Designing a minibinder against a DUF5615 family PIN-like protein

A histidine in a short loop between two strands marks the binding site on the target, a DUF5615 family PIN-like protein from Rhodothermales. Beside it runs a strand bearing arginines, with helices nearby.

Target sequence: MRLLVDQNVPRAVVTALREDGHDVTWAQTSHPGDPDDVLLEAAQTDDRVVITFDTDFGTLAFEEGHPASSGIILFRLTLTSPSRVAEIVRDALRSRDDWEGQFSVVDDHQIRMRPLPGT

Starting binder, 63 residues: QPNSLSFKYIDEDGEEVDFLLLNPKSLTKKQIEEYIKKVKSYKGIEPEDRKKSLKFLKELKNR

Folding the sequences together gives this model.
């Protein structure tokens, strides 16, 4: 998949996703200090699904009307190690391929997906 | 028997949501009871999917 990974996401996740053959842009290296609305716009321009831990991406898409049709995956995980987070994220992406156009919320026990505006 | 459960439902905003349960073996009996209540209360689940989901959760609770 073509992904934009938010700066708060650990390097171990980026490494694992690249090992699995994903095309990953990491905001910590490519967009240092850029706010979420700039990251979301960059992801749309580059046809990348956003991976984030930050609920603000949902607000940008649903309440503030920012284009987000490429997709957003919000992970809301219980406190755990970076390596365990990497396994959870890689396993989620392996389990299905319908992430584009969805606002997806992944927690320890469930995935919930709903369409983003304009999808 | 599926290793997990999935269905579609209608949320409080009227939007269709795709639901997937992860790691069902890691759930406590209390968490399973909470999911049973959710599946019973969610709107817009196909009747067959609701029936299958409740059967799965009840069997998981009693494992």
């Amino acid at each position: 998949m073509r992904l934009l990974v938010d700066q708060n996401v650990p390097r171990a996740v980026v490494t694992a996703l690249r090992e699995d053959g994903h095309d990953v842009t990491w905001a910590q290296t490519s967009h240092p200090g850029d706010p979420d609305d700039v990251l979301l716009e960059a992801a749309q321009t580059d046809d990348r699904v956003v991976i984030t831990f930050d609920t603000d991406f949902g607000t940008l898409a649903f309440e503030e009307g920012h284009p987000a049709s490429s997709g957003i995956i919000l992970f809301r995980l219980t406190l755990t190690s970076p390596s365990r987070v990497a396994e959870i994220v890689r396993d989620a992406l392996r389990s299905r391929d319908d992430w584009e156009g969805q606002f997806s919320v992944v927690d320890d026990h469930q995935i919930r997906m709903r369409p983003l505006p304009g999808t | 028997q599926p290793n997990s459960l999935s269905f579609k439902y209608i949320d409080e905003d009227g939007e269709e949501v795709d639901f997937l349960l992860l790691n069902p073996k890691s759930l406590t009996k209390k968490q399973i009871e909470e999911y049973i209540k959710k599946v019973k209360s969610y709107k817009g689940i196909e009747p067959e999917d609701r029936k299958k989901s409740l059967k799965f959760l009840k069997e998981l609770k009693n494992r």

That histidine is His109. The binder's second strand and the following loop form backbone hydrogen bonds with target Met113, Ile111 and His109. All edits are in the binder, and residues numbered 84 or above belong to the target. Every structure and outcome here is a computer prediction, not a measurement.

1. Problem: What does Tyr35His, in the binder's first helix, do to the starting design? Solution: The predicted effect is negative. Tyrosine rests against target His109 and hydrogen-bonds to Gln110. The histidine design cannot be placed reliably, so loss of these contacts is only a possible explanation. The start remains the running best.

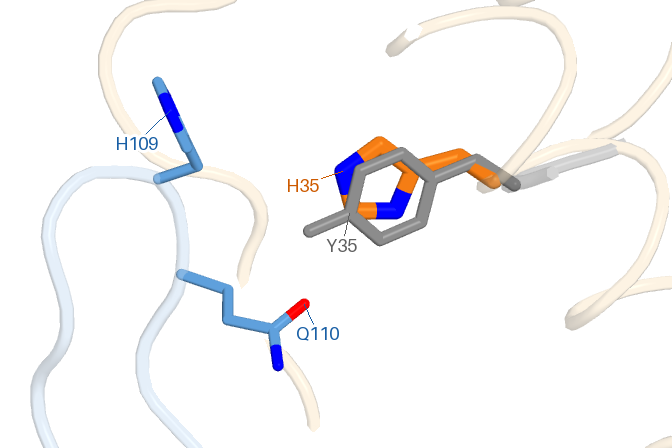
Tyr35His is shown near target His109 and Gln110, with the old side chain gray, the new one orange and target residues blue. Here and below, any dashes link polar atoms that lie close in one sampled model; only those that persist from model to model count as bonds in the text.

2. Problem: How does Leu20Gln, in the second strand, fare? Solution: It brings a large predicted gain and becomes the running best. Glutamine keeps leucine's backbone bond and packing with target Ile111 and adds a hydrogen bond to Arg96, while binder Asp18 gains a salt bridge to that arginine. A polar tip probably suits this charged neighbor better than a hydrocarbon.

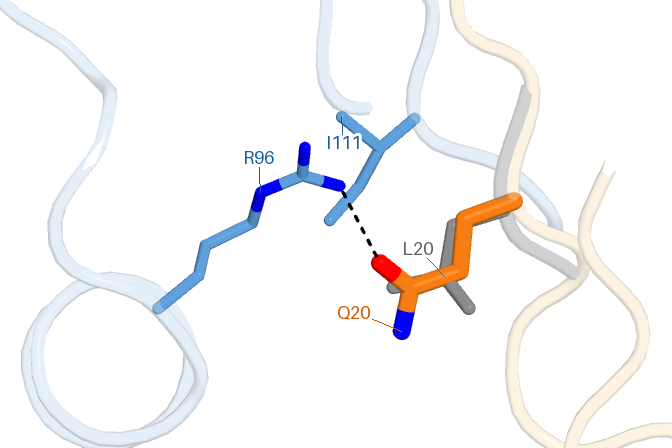
Leu20Gln is shown with target Arg96 and Ile111.

3. Problem: With Gln20 in place, what does Tyr35His do in the helix? Solution: The design ranks lower and is dropped. Tyrosine hydrogen-bonds to target Gln110, whereas histidine only grazes it, probably because its reach is shorter.

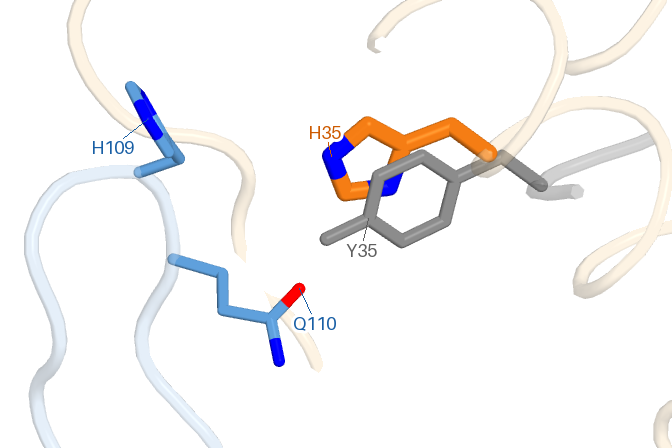
Tyr35His appears beside target His109 and Gln110.

4. Problem: What follows from Glu15Asp in the second strand? Solution: Predicted binding is about level, so Glu15 stays. Glutamate lies against target Arg114, while the shorter aspartate forms a salt bridge with it. The two interactions may be of similar worth.

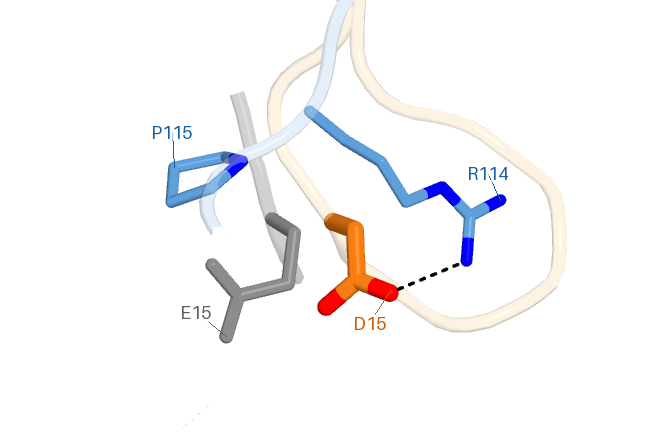
Glu15Asp is drawn with target Arg114 and Pro115.

5. Problem: How does Asp11Ser, in the first strand, compare? Solution: It ranks about the same and is not kept. Aspartate's salt bridge to target Arg114 disappears and serine finds no lasting partner, which suggests that the bridge contributes little.

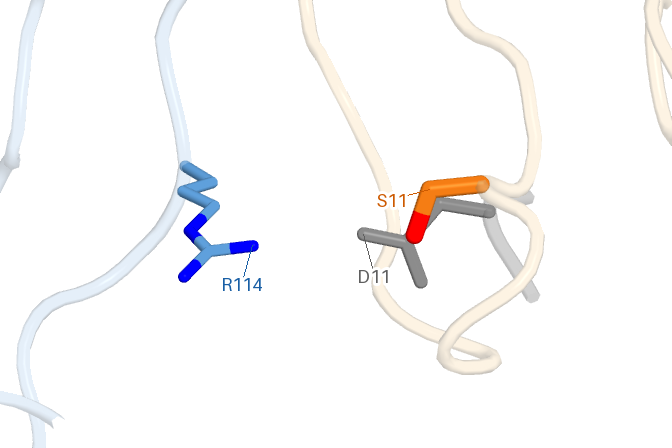
Asp11Ser is shown near target Arg114.

6. Problem: What happens with Gln20Arg in the second strand? Solution: The edit is predicted to diminish binding, so Gln20 stays. The backbone bond to target Ile111 survives, but the packing there and the hydrogen bond to Arg96 go. The new positive charge sits near Arg96, making repulsion a likely cause.

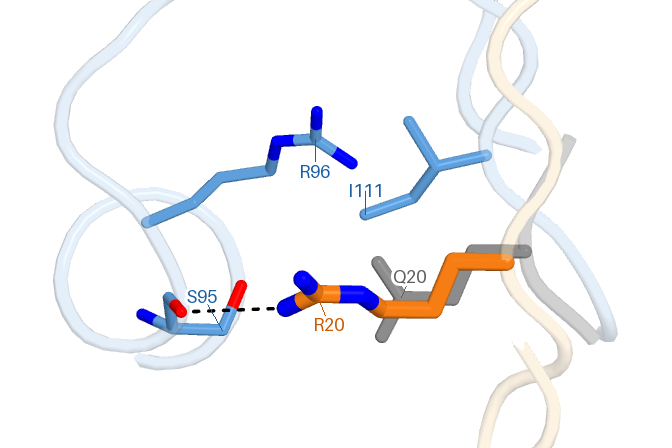
Gln20Arg appears with target Ser95, Arg96 and Ile111.

7. Problem: What does Ser26Glu do in the loop after the second strand? Solution: It is predicted to boost binding and joins the running best. Serine only brushes target His109, and glutamate holds no stable contact in this design. Attraction toward nearby target Arg84 is plausible, but the contacts do not establish it.

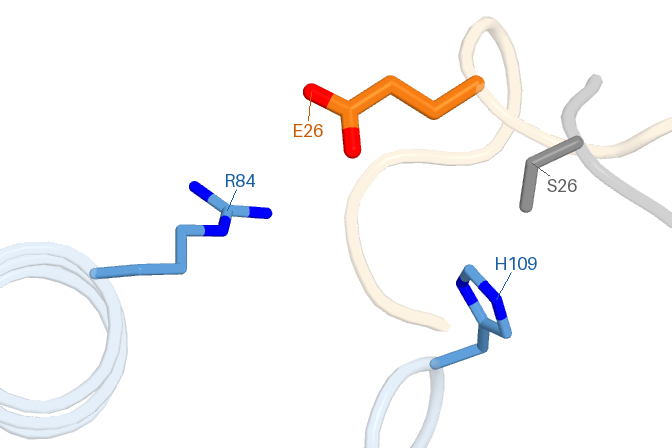
Ser26Glu is drawn with target Arg84 and His109.

8. Problem: How does Leu27Val, in the same loop, fare? Solution: The predicted loss is large, and Leu27 stays. Both side chains touch target His109, but binder Gln31 loses its hydrogen bond to that histidine. The shorter, beta-branched valine may fit against the ring less well.

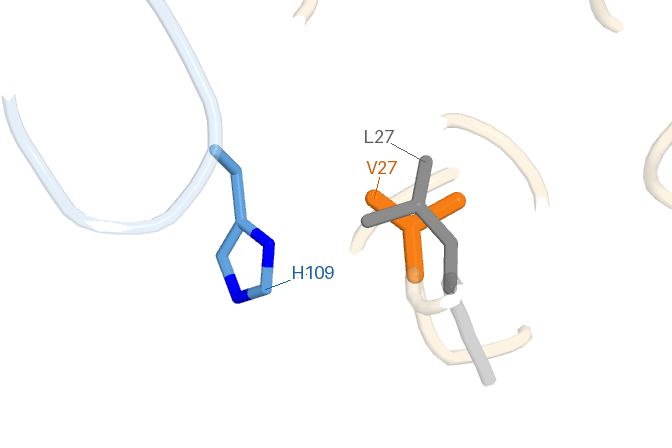
Leu27Val is shown beside target His109.

9. Problem: What comes of reversing a loop charge with Lys25Glu? Solution: The predicted effect is neutral, and the edit is left out. Neither residue holds a contact with the target. The bond from binder Gln31 to His109 vanishes here too, so its loss alone is unlikely to explain the previous design.

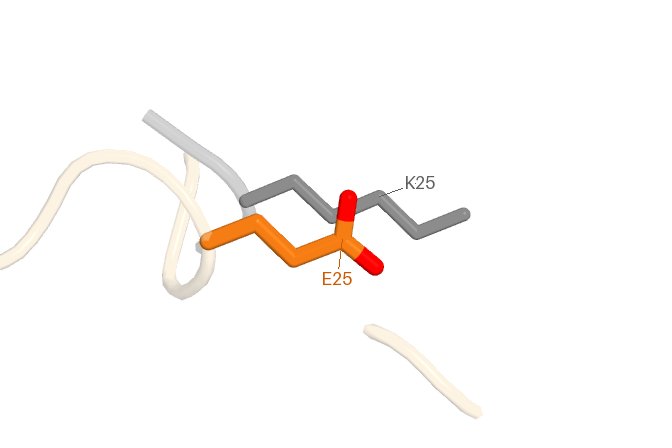
Lys25Glu is shown with no target residue close enough to draw.

10. Problem: What does Leu22Met do, just past the second strand? Solution: The design is predicted to bind worse and is set aside. Like leucine, methionine makes a backbone bond to target His109 and nestles against His109, Gln110 and Ile111. Binder Gln31 again loses its bond, but the contacts offer no clear cause. Methionine's greater flexibility may carry a cost.

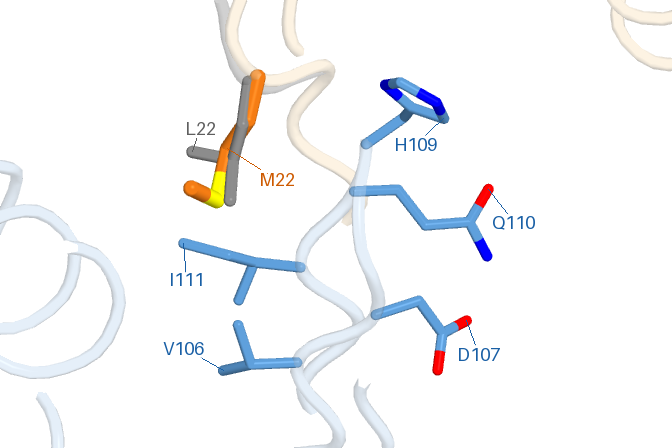
Leu22Met appears among target Val106, Asp107, His109, Gln110 and Ile111.

11. Problem: How does Gln20Glu, in the second strand, compare? Solution: Its rank is essentially unchanged, so Gln20 remains. The hydrogen bond to target Arg96 becomes a salt bridge, the Ile111 contacts persist, and binder Gln31 lets go of His109. Arg96 seems to favor a hydrogen-bond acceptor here, whether charged or neutral.

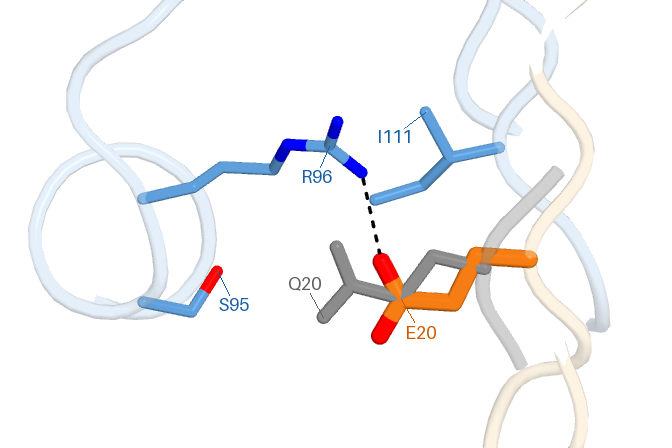
Gln20Glu is drawn with target Ser95, Arg96 and Ile111.

12. Problem: What follows from Leu22Thr in the loop? Solution: The result is a predicted loss, and Leu22 stays. Threonine keeps the backbone pairing and adds hydrogen bonds to the backbone of target His109 and Gln110, but no longer packs against His109. Binder Phe19 gains contact with Arg112, while Gln31 loses its bond. Taken with methionine, this suggests that leucine's shape matters more than extra polar bonds.

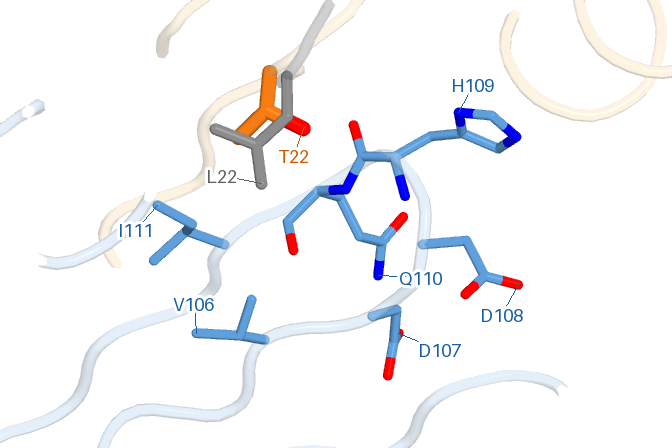
Leu22Thr is shown along target Val106 through Ile111.

13. Problem: What does Phe19Ile do in the second strand? Solution: Predicted binding holds about steady, and Phe19 is retained. Phenylalanine leans on target Gln110, while isoleucine touches both Gln110 and Arg112. An aromatic ring appears dispensable when another hydrophobic group takes its place.

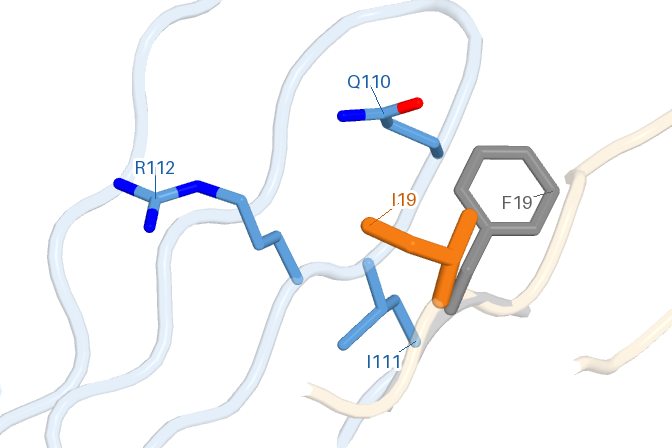
Phe19Ile appears beside target Gln110, Ile111 and Arg112.

14. Problem: How does Ser6Arg, in the first strand, fare? Solution: The predicted effect is positive, giving a new running best. Serine has no regular partner, whereas arginine reaches target Asp98 for a salt bridge, despite approaching the positive Arg96. Binder Gln20 gains a hydrogen bond to Ser95, and Leu22 shifts its packing from Gln110 and Ile111 to Asp91 and Ala92. Both the bridge and this shift toward the target's helix may contribute.

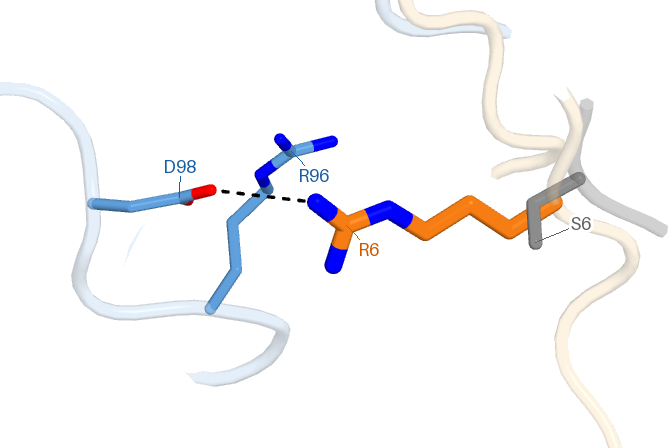
Ser6Arg is drawn with target Arg96 and Asp98.

15. Problem: What happens with Leu5Val, in the loop before the first strand? Solution: The design ranks higher and becomes the running best. Neither side chain makes a lasting target contact, so the interface does not explain the result. Valine might help steady the adjoining strand.

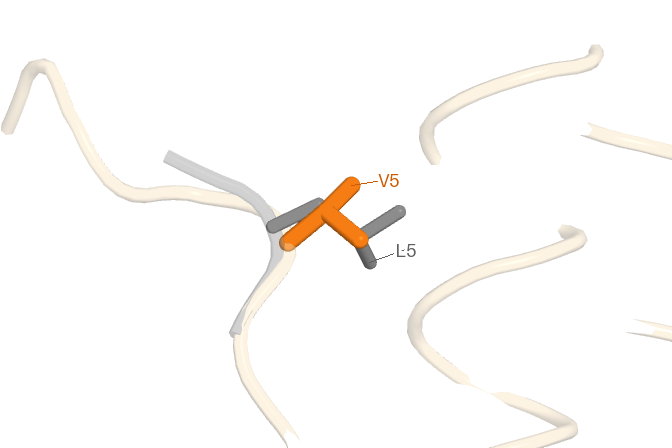
Leu5Val is shown with no target residue near enough to include.

16. Problem: What does Tyr42Arg do in a loop beyond the first helix? Solution: Little change in binding is predicted, and Tyr42 stays. Neither residue engages the target, consistent with a position outside the interface.

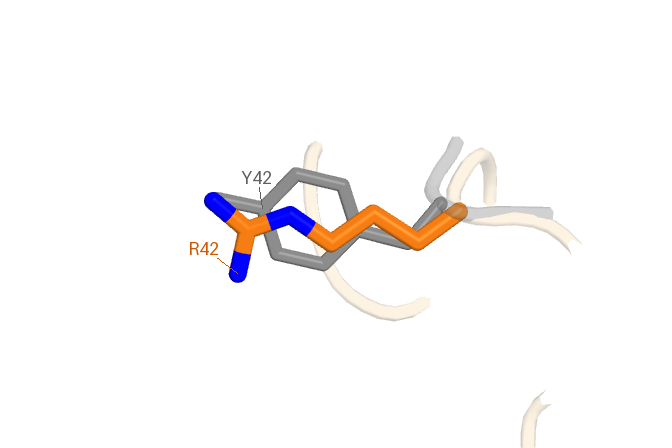
Tyr42Arg appears with no target residue in drawing range.

17. Problem: How does Phe19Gln, in the second strand, compare? Solution: It is predicted to bind far worse and is discarded. Glutamine trades packing against target Gln110 for a hydrogen bond and touches Arg112. Binder Gln20 loses Ser95, and Leu22 moves from Asp91 and Ala92 back to Gln110 and Ile111. Since isoleucine is tolerated in an earlier design, hydrophobic bulk is probably what this position needs.

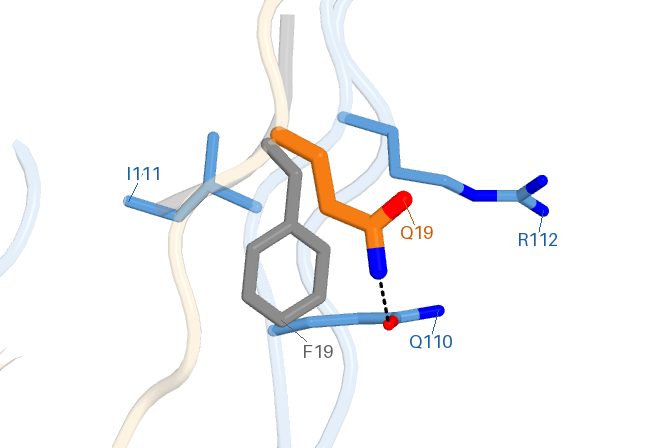
Phe19Gln is drawn with target Gln110, Ile111 and Arg112.

The overall best is design 15, carrying Leu5Val, Ser6Arg, Leu20Gln and Ser26Glu. It ranks far higher than the start, and its interface is predicted with confidence.

Final sequence: QPNSVRFKYIDEDGEEVDFQLLNPKELTKKQIEEYIKKVKSYKGIEPEDRKKSLKFLKELKNR

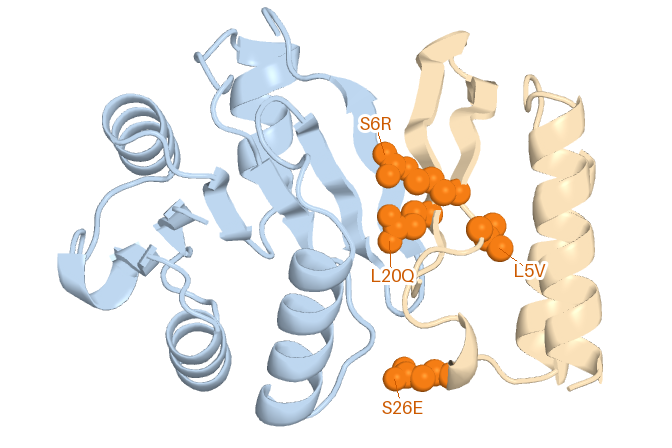
The whole final complex is shown with the target pale blue, the binder pale orange and side chains that differ from the start as orange spheres.

The predictions favor a binder that pairs its backbone at positions 18, 20 and 22 with target Met113, Ile111 and His109. Around His109 and Gln110, they prefer leucines at 22 and 27, a sizable hydrophobic residue at 19, and tyrosine at 35. Toward target Arg96, they favor glutamine or glutamate at 20, alongside Asp18, with arginine at 6 reaching Asp98. Glutamate at 26 is favored and forms a salt bridge with target Arg84 in the final model. Valine at 5 is also favored, for reasons the contacts leave open. Binder Val17 against Arg112 and Asn23 against Asp91 add to the modelled interface, though neither is tested, while positions 11, 15, 25 and 42 tolerate the edits tried.

The predictions argue against a positive charge at 20, histidine at 35, and methionine or threonine at 22, and most strongly against valine at 27 and glutamine at 19. In these models, a new hydrogen bond is favored where the existing packing survives, as at 20, and makes a poor substitute for that packing at 19 and 22.